# Substitutions in a minibinder against a DUF1285 protein

The starting design was a 64-residue minibinder that laid two helices against a DUF1285 domain-containing protein from Pseudomonadota. Its structures and all effects on binding came from prediction, so they are plausible estimates rather than measurements.

Target sequence: MDDFETGQNPPARAPGQAGTCGALPFVISRDGTWLYRGSPIRRKPMVCLFASTLRRDAQGGFRLQTPVEQGTIEVEDAPFVANHLEWHGCGRGQVLSFRTNVDQVICAGPDHPIRCDWNVPCEGCGTGPVPYLHVRDGDGALPIEARIARPVYYELAALAVEGYHQGVPCLGVWSQNVFFPLSAMEAAS

Starting binder: MNEEKLEKVKEEIKEEAEFFAKLSGSPIEVEFNDDGTLTIKVEGSPFLRFIAEVLKQYWRKLRQ

A model of the two together, with the target as the first chain:
């Protein structure tokens, strides 16, 4: 097995060079499962290889790309799921290390921020906001992210401390001297 | 990589090629060459050509 995906992407071919497959019959479901025409692909080494070819265009679309072939895929939410958390240290120097369902290991920090839509009203009866972890840059401003699984979010919440985001009091976590807000606190007016 | 592990990987590649050939309805021919390279022949399907390239990359990485 390869080590971890270390941000080493195959270079894109020059314009007009890659064969185009159009839409590939892959879907990455909300839980991170790779489906081929609705059937799960069970072999994790192949899933990890497909994941290593994943790119995101400037409009937010996803594709799989090798030096000679490429095609678009559908992603229901995020293409990866961070389902394991370890941490070291304490305070602002704490390091939060996530592992994804395709065996990526990502340390949250300035290069891999945690994004949380903590201002969005909860749907589904109190599930709270859905946090995402930056895994890789896309071609434009939209990154390739992992959704942080609910059990891991609860582990993050247990590590959360009070802080501020743009002047608004909130709960969040420190990693590598960066504060990542996770939820709003009700502010006294 | 020991010989047993190498043979396991060859079987994995053959199984994955067979899986996608059945799902696509098109044949895939897989050959592990004496010089250590992997040849995959597919009939005209862009999807299967993509699969072939991924399998070749997998084999190549393991042989390094």
């Amino acid at each position: 097995m390869d080590d971890f995906e270390t941000g080493q992407n195959p270079p894109a071919r020059a314009p007009g060079q890659a064969g185009t497959c159009g839409a590939l019959p892959f879907v990455i479901s909300r839980d991170g499962t790779w489906l081929y025409r609705g059937s799960p692909i069970r072999r994790k080494p192949m899933v990890c290889l497909f994941a290593s070819t994943l790119r995101r265009d400037a409009q937010g679309g996803f594709r799989l790309q090798t030096p000679v072939e490429q095609g678009t895929i559908e992603v229901e939410d995020a293409p990866f799921v961070a389902n394991h958390l370890e941490w070291h240290g304490c305070g602002r120097g704490q390091v939060l290390s996530f592992r994804t369902n395709v065996d990526q290991v990502i340390c949250a920090g300035p290069d891999h921020p945690i994004r949380c839509d903590w201002n969005v009203p909860c749907e589904g009866c109190g599930t709270g906001p859905v946090p995402y972890l930056h895994v890789r840059d896309g071609d434009g401003a939209l990154p390739i992210e992992a959704r942080i699984a609910r059990p891991v979010y609860y582990e993050l919440a247990a590590l959360a401390v009070e802080g501020y985001h743009q002047g608004v009091p909130c709960l969040g976590v420190w990693s590598q001297n960066v504060f990542f807000p996770l939820s709003a606190m009700e502010a006294a007016s | 990589m020991n010989e047993e592990k190498l043979e396991k990987v060859k079987e994995e590649i053959k199984e994955e090629a067979e899986f996608f050939a059945k799902l696509s309805g098109s044949p895939i021919e897989v050959e592990f060459n004496d010089d250590g390279t992997l040849t995959i022949k597919v009939e005209g399907s862009p999807f299967l050509r993509f699969i072939a390239e991924v399998l070749k990359q997998y084999w190549r990485k393991l042989r390094q």

On the binder's first helix, Glu15 and Glu16 formed salt bridges with target Arg43, while Phe20 and Leu23 rested on target Tyr36. On the second, Phe47, Phe50, Ile51, Val54, Leu55 and Tyr58 covered a largely hydrophobic surface that included target Phe26, Met46, Leu49 and Phe50, and Arg49 paired with target Glu69.

Each mutant was compared with its parent, the best design up to that point. Residues belong to the binder unless assigned to the target.

## Val54Pro + Leu55Glu

Val54Pro + Leu55Glu ranked lower than the starting design. Val54 had covered target Leu49 and Phe50, and Leu55 had met target Met46. The mutant had no reliable pose, but proline probably disrupted the second helix, and glutamate was a poor match for a greasy surface.

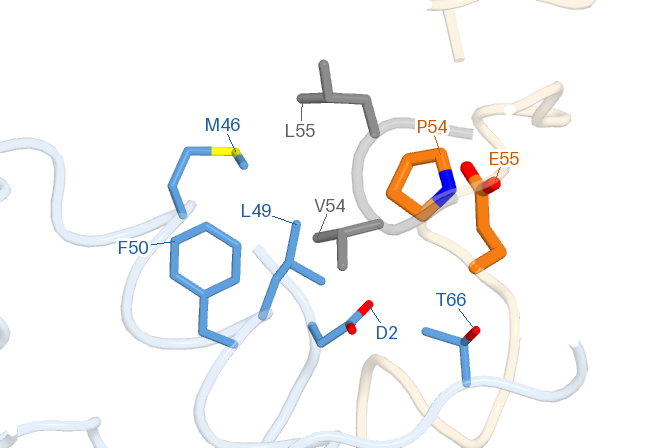
Val54Pro + Leu55Glu overlaid on the parent's pose near target Met46, Leu49 and Phe50, with old side chains gray, new ones orange and target residues blue. Throughout, dashed lines are the polar contacts of just the one model drawn; the text follows the consensus of the predictions, so the two can differ.

## Glu15Ile + Ile51Lys

Predicted affinity decreased with Glu15Ile + Ile51Lys, and the model could not place the binder with confidence. Isoleucine could not replace Glu15's salt bridge to target Arg43, while lysine may have buried a charge where Ile51 had touched target Phe50.

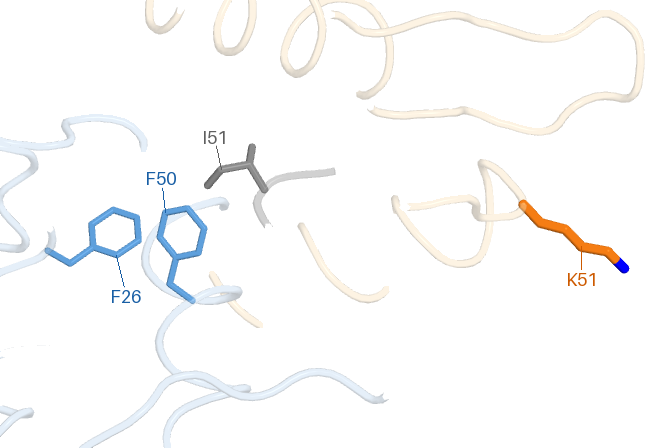
Ile51Lys overlaid on the parent's pose beside target Phe26 and Phe50.

## Phe20Ala + Glu53Leu

Computed binding went down for Phe20Ala + Glu53Leu. Alanine removed the ring that had contacted target Tyr36 and Phe50, plausibly leaving a gap, and leucine replaced a glutamate lying against target Thr66 and Val68. With the pose uncertain, neither effect could be confirmed.

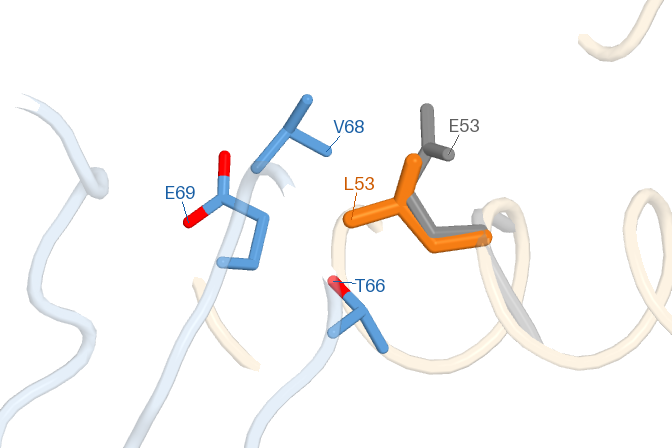
Glu53Leu overlaid on the parent's pose near target Thr66, Val68 and Glu69.

## Phe20Arg + Leu55Ala

Phe20Arg + Leu55Ala also ranked lower, with no dependable pose. Arginine put a charge at Phe20's aromatic site, and alanine was probably too short to reach target Met46 as Leu55 had.

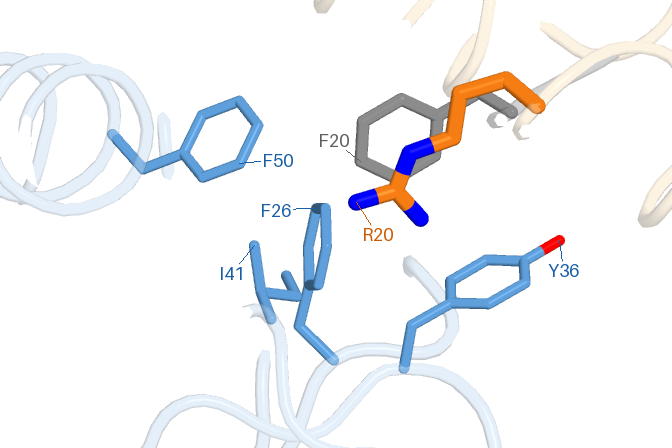
Phe20Arg overlaid on the parent's pose among target Phe26, Tyr36, Ile41 and Phe50.

## Leu23Ile + Arg49Phe

Leu23Ile + Arg49Phe left predicted affinity about unchanged. In a shifted pose, Ile23 still met target Tyr36, and Phe49 lay against target Glu69 without arginine's salt bridge. That bridge may have contributed little, unless other changes offset its loss. The starting design remained the parent.

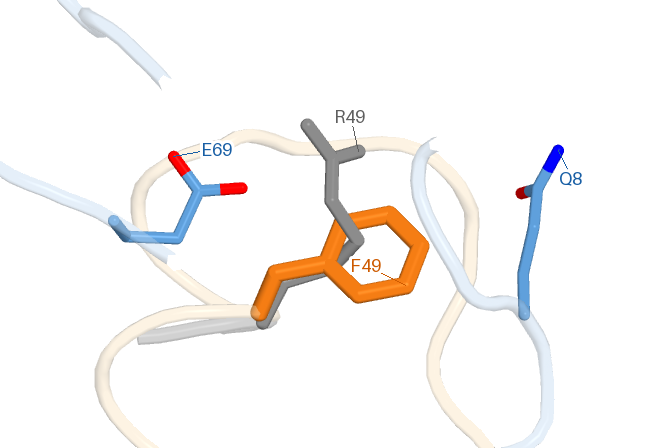
Arg49Phe near target Gln8 and Glu69, with the old binder overlaid on the new pose.

## Phe47His + Tyr58Arg

Phe47His + Tyr58Arg ranked far higher and became the parent. Both are on the second helix. His47 gave up phenylalanine's contact with target Phe26, but stayed against target Pro25 and Tyr36 and hydrogen-bonded to the tyrosine. Tyr58 had touched only target Leu49, whereas Arg58 also reached target Pro45 and Met46, presumably using the nonpolar stem of its side chain.

The binder shifted too, bringing Glu12 into a salt bridge with target Arg43 and Phe19 onto target Tyr36. The gain could have come from either substitution or from the new seating.

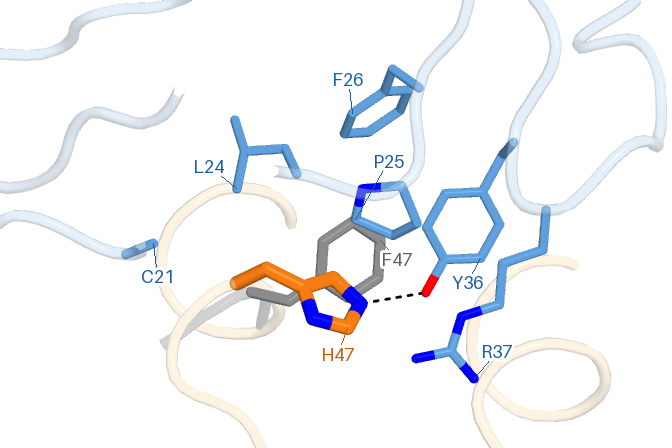
Phe47His among target Pro25, Phe26, Tyr36 and Arg37.

## Leu23Trp + Leu55Trp

With Leu23Trp + Leu55Trp, computed binding went down sharply. Trp23 still touched target Tyr36 and Ser39, but Leu23's backbone hydrogen bond to target Arg37 was gone. Trp55 left target Met46 and only grazed target Leu49. The bulky rings probably pushed the binder out of position, and Glu12 lost its bridge to target Arg43.

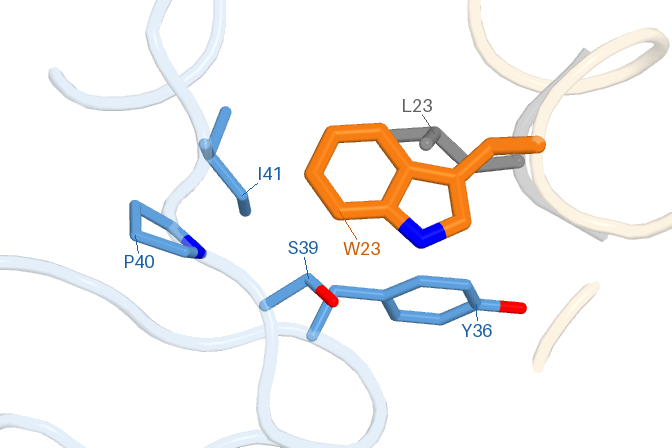
Leu23Trp near target Tyr36, Ser39 and Ile41, with the old binder overlaid on the new pose.

## Glu16Asp + Glu53Lys

Predicted affinity increased with Glu16Asp + Glu53Lys, and both were carried forward. The shorter Asp16 kept the salt bridge to target Arg43 while dropping contact with target Met46. Lys53 lay against target Val68, as glutamate had, and binder Phe50 gained a backbone hydrogen bond to target Glu69. Reversing the charge near that acidic residue may have helped, although Lys53 showed no salt bridge in this model.

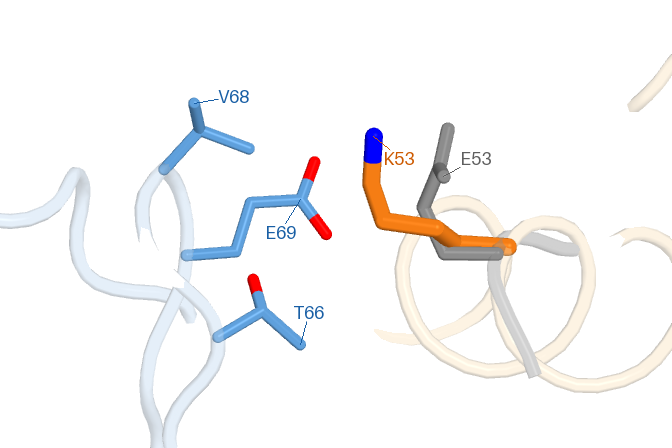
Glu53Lys beside target Thr66, Val68 and Glu69.

## Ile51Met + Lys61Trp

Ile51Met + Lys61Trp ranked far lower and could not be placed reliably. Ile51 had fitted against target Phe26 and Tyr36, while Lys61 had only brushed target Leu49. Flexible methionine may have filled the aromatic site less well, or tryptophan may have crowded the edge.

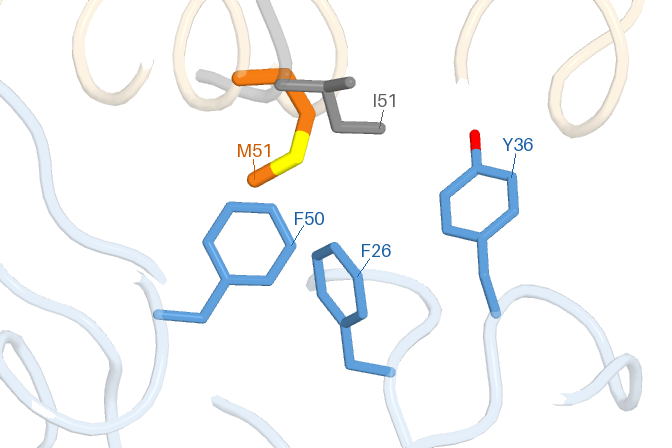
Ile51Met near target Phe26, Tyr36 and Phe50.

## Glu15Arg + Ser45Asp

Glu15Arg + Ser45Asp caused a large decrease in predicted affinity, leaving the pose unresolved. Ser45, in a loop, had made no lasting target contact. The likelier cause was Arg15, which replaced a salt-bridge partner of target Arg43 with a like charge.

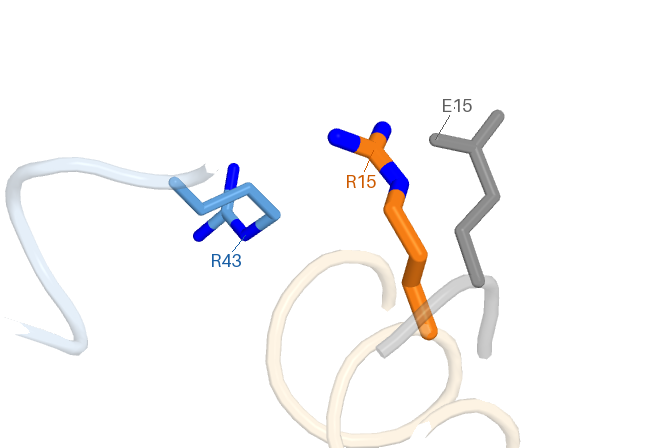
Glu15Arg beside target Arg43.

## Lys53Ser + Val54Tyr

Computed binding fell steeply for Lys53Ser + Val54Tyr. Serine traded lysine's packing on target Val68 for glancing contacts. Tyr54 met the same target residues as valine (Met46, Leu49 and Phe50), but its bulk may have forced the accompanying shift, in which Phe19 left target Tyr36 and Ser39 and Glu12 lost its salt bridge.

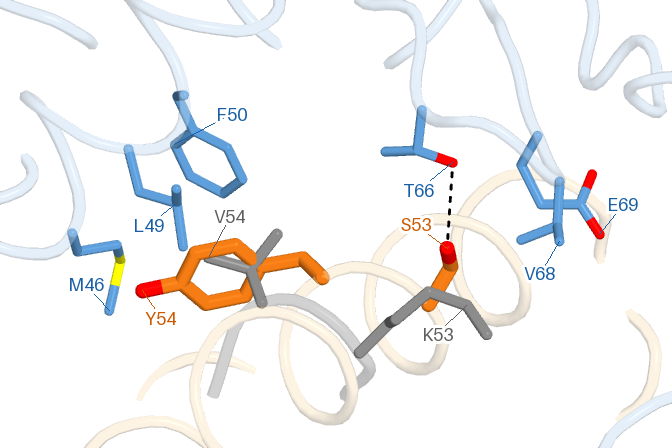
Lys53Ser + Val54Tyr near target Met46, Leu49, Phe50 and Val68.

## Phe19Leu + Arg49His

Phe19Leu + Arg49His ranked well below the parent. Phe19 had spanned target Tyr36, Ser39 and Ile41, but leucine touched only target Arg43, with which Glu12 no longer paired. His49 lost arginine's bridge to target Glu69. Since the earlier Arg49Phe mutant had tolerated that loss, the missing Phe19 ring seemed the stronger explanation.

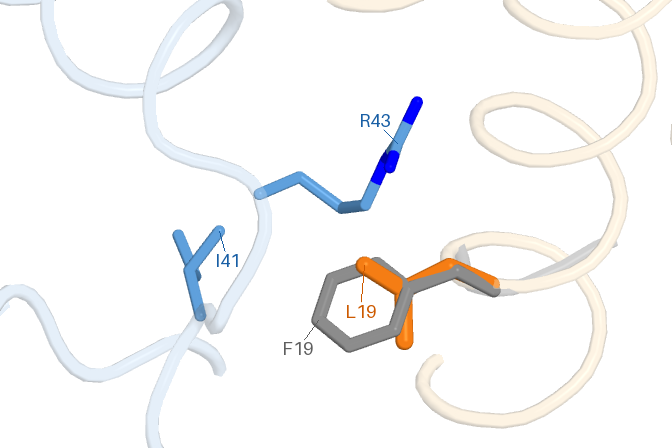
Phe19Leu near target Ile41 and Arg43, with the old binder overlaid on the new pose.

## Ser24Asp + Val54Met

Ser24Asp + Val54Met ranked higher, giving a new parent. Ser24, on the first helix, had hardly reached the target, whereas Asp24 hydrogen-bonded to target Tyr36 and formed a salt bridge with target Arg37. His47 switched from that tyrosine to hydrogen bonds with target Arg37 and the backbone of target Ala23. Met54 stayed on target Leu49 and Phe50 but left target Met46. The new polar network was a plausible source of the gain, though methionine may have contributed.

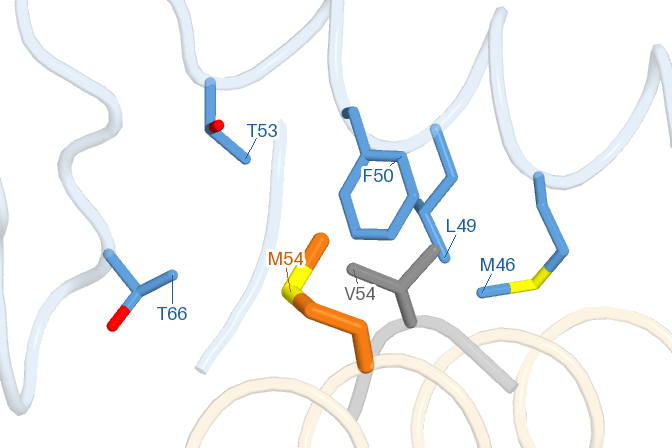
Val54Met near target Met46, Leu49, Phe50 and Thr53.

## Phe20Gln + Met54Ile

Predicted affinity decreased greatly with Phe20Gln + Met54Ile, and no trustworthy pose emerged. Glutamine put a polar amide where Phe20 had contacted target Tyr36, Ile41 and Phe50. That probably mattered more than exchanging one hydrophobic residue for another over target Leu49 and Phe50.

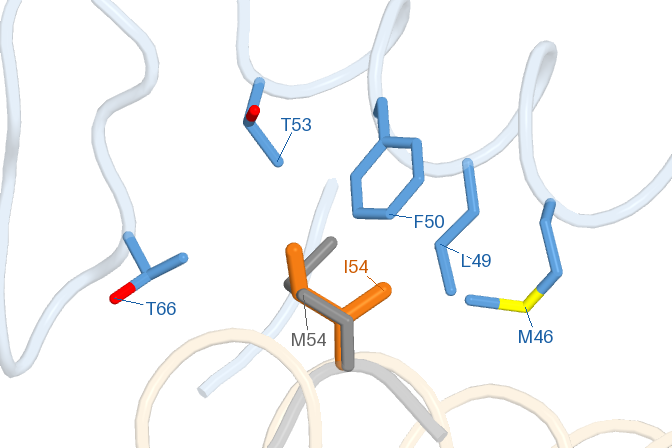
Met54Ile overlaid on the parent's pose near target Met46, Leu49 and Phe50.

## Phe20Leu + Gln64Arg

For Phe20Leu + Gln64Arg, computed binding went far down. Leu20 kept target Tyr36 and Phe50 but exchanged target Ile41 for Met46, and the binder shifted, breaking Glu12's salt bridge. Neither residue at position 64 held a target contact, which suggested that position 20 needed more than hydrophobicity alone.

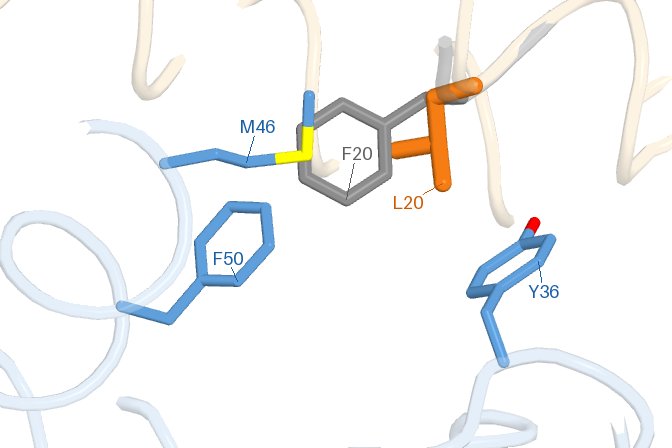
Phe20Leu among target Tyr36, Met46 and Phe50, with the old binder overlaid on the new pose.

## Leu55Phe + Lys61Tyr

Leu55Phe + Lys61Tyr ranked lower. Phe55 met target Met46 just as leucine had, and Tyr61 lost lysine's faint contact with target Leu49. Elsewhere, binder Phe50 came away from target Phe26 and Phe50, so the added rings may have disturbed neighboring packing.

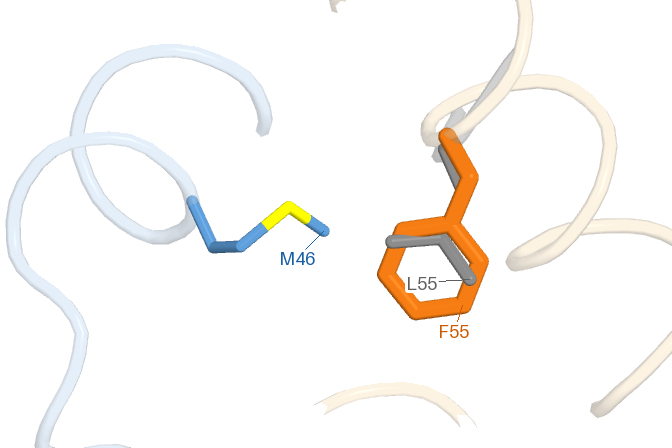
Leu55Phe beside target Met46, with the old binder overlaid on the new pose.

## Glu12Trp + Met54Val

Computed binding went down with Glu12Trp + Met54Val. Trp12 lay against target Arg43 but could not form glutamate's salt bridge. Val54 retained methionine's partners, target Leu49 and Phe50, while binder Phe50 and Ile51 both left target Phe26. Either the lost charge pair or looser packing could explain the decline.

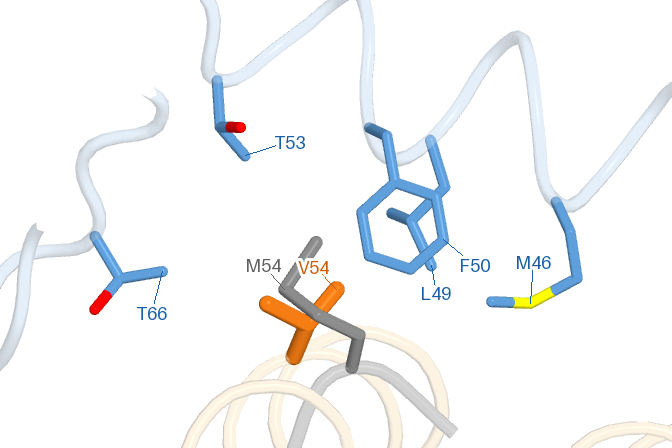
Met54Val near target Met46, Leu49, Phe50 and Thr53.

## Phe20Met + Leu23Ala

Phe20Met + Leu23Ala ranked much lower. Met20 kept the ring's partners and added target Phe26 and Met46, but Ala23 held only target Tyr36, losing leucine's reach to target Arg37 and Ser39. The pose shifted, and Leu55 left target Met46. Methionine's wider reach apparently did not make up for the fit of the original pair.

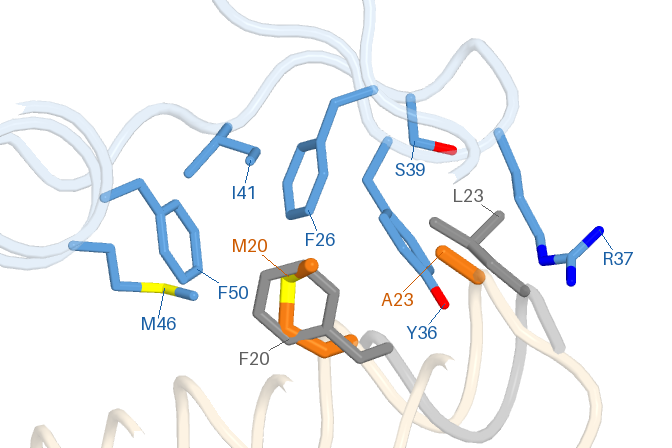
Phe20Met + Leu23Ala near target Phe26, Tyr36, Arg37, Ser39 and Ile41.

## The final design and what the predictions favored

The best design carried Glu16Asp + Ser24Asp + Phe47His + Glu53Lys + Val54Met + Tyr58Arg. It ranked far higher than the start, and its interface was confidently predicted.

Final binder: MNEEKLEKVKEEIKEDAEFFAKLDGSPIEVEFNDDGTLTIKVEGSPHLRFIAKMLKQRWRKLRQ

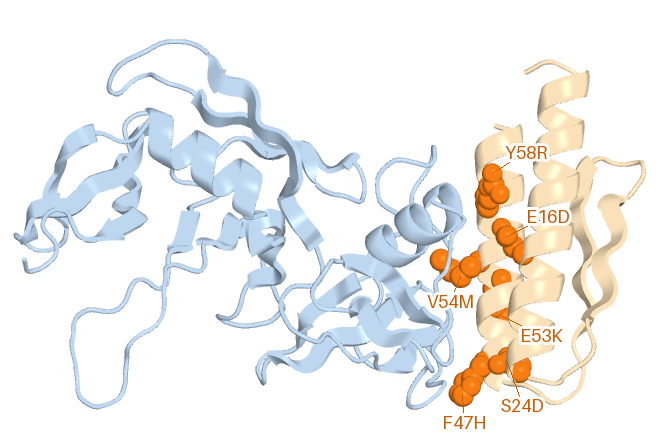
The final complex, with the target pale blue, the binder pale orange and side chains that differ from the start as orange spheres.

Because substitutions came in pairs, the preferences at single positions remained inferences. The predictions favored a closely fitted hydrophobic center: Phe19, Phe20 and Leu23 over the target stretch from Tyr36 to Ile41, binder Phe50 and Ile51 against target Phe26 and Phe50, and Met54 and Leu55 on the target helix bearing Met46 and Leu49.

Around that center, they favored complementary polar groups. Acidic residues at 12, 15 and 16 faced target Arg43, Asp24 and His47 engaged target Arg37, and Lys53 paired with target Glu69 in the final model. Arg58 lay along target Pro45 and Met46 despite the nearby like charge of target Arg43.

The changes to avoid, judging by the mutants that ranked lower, were replacing the rings at 19 or 20, shrinking Leu23, removing the acids at 12 or 15, putting charge or proline into the hydrophobic center, and adding bulky aromatics at 23, 54, 55 or 61.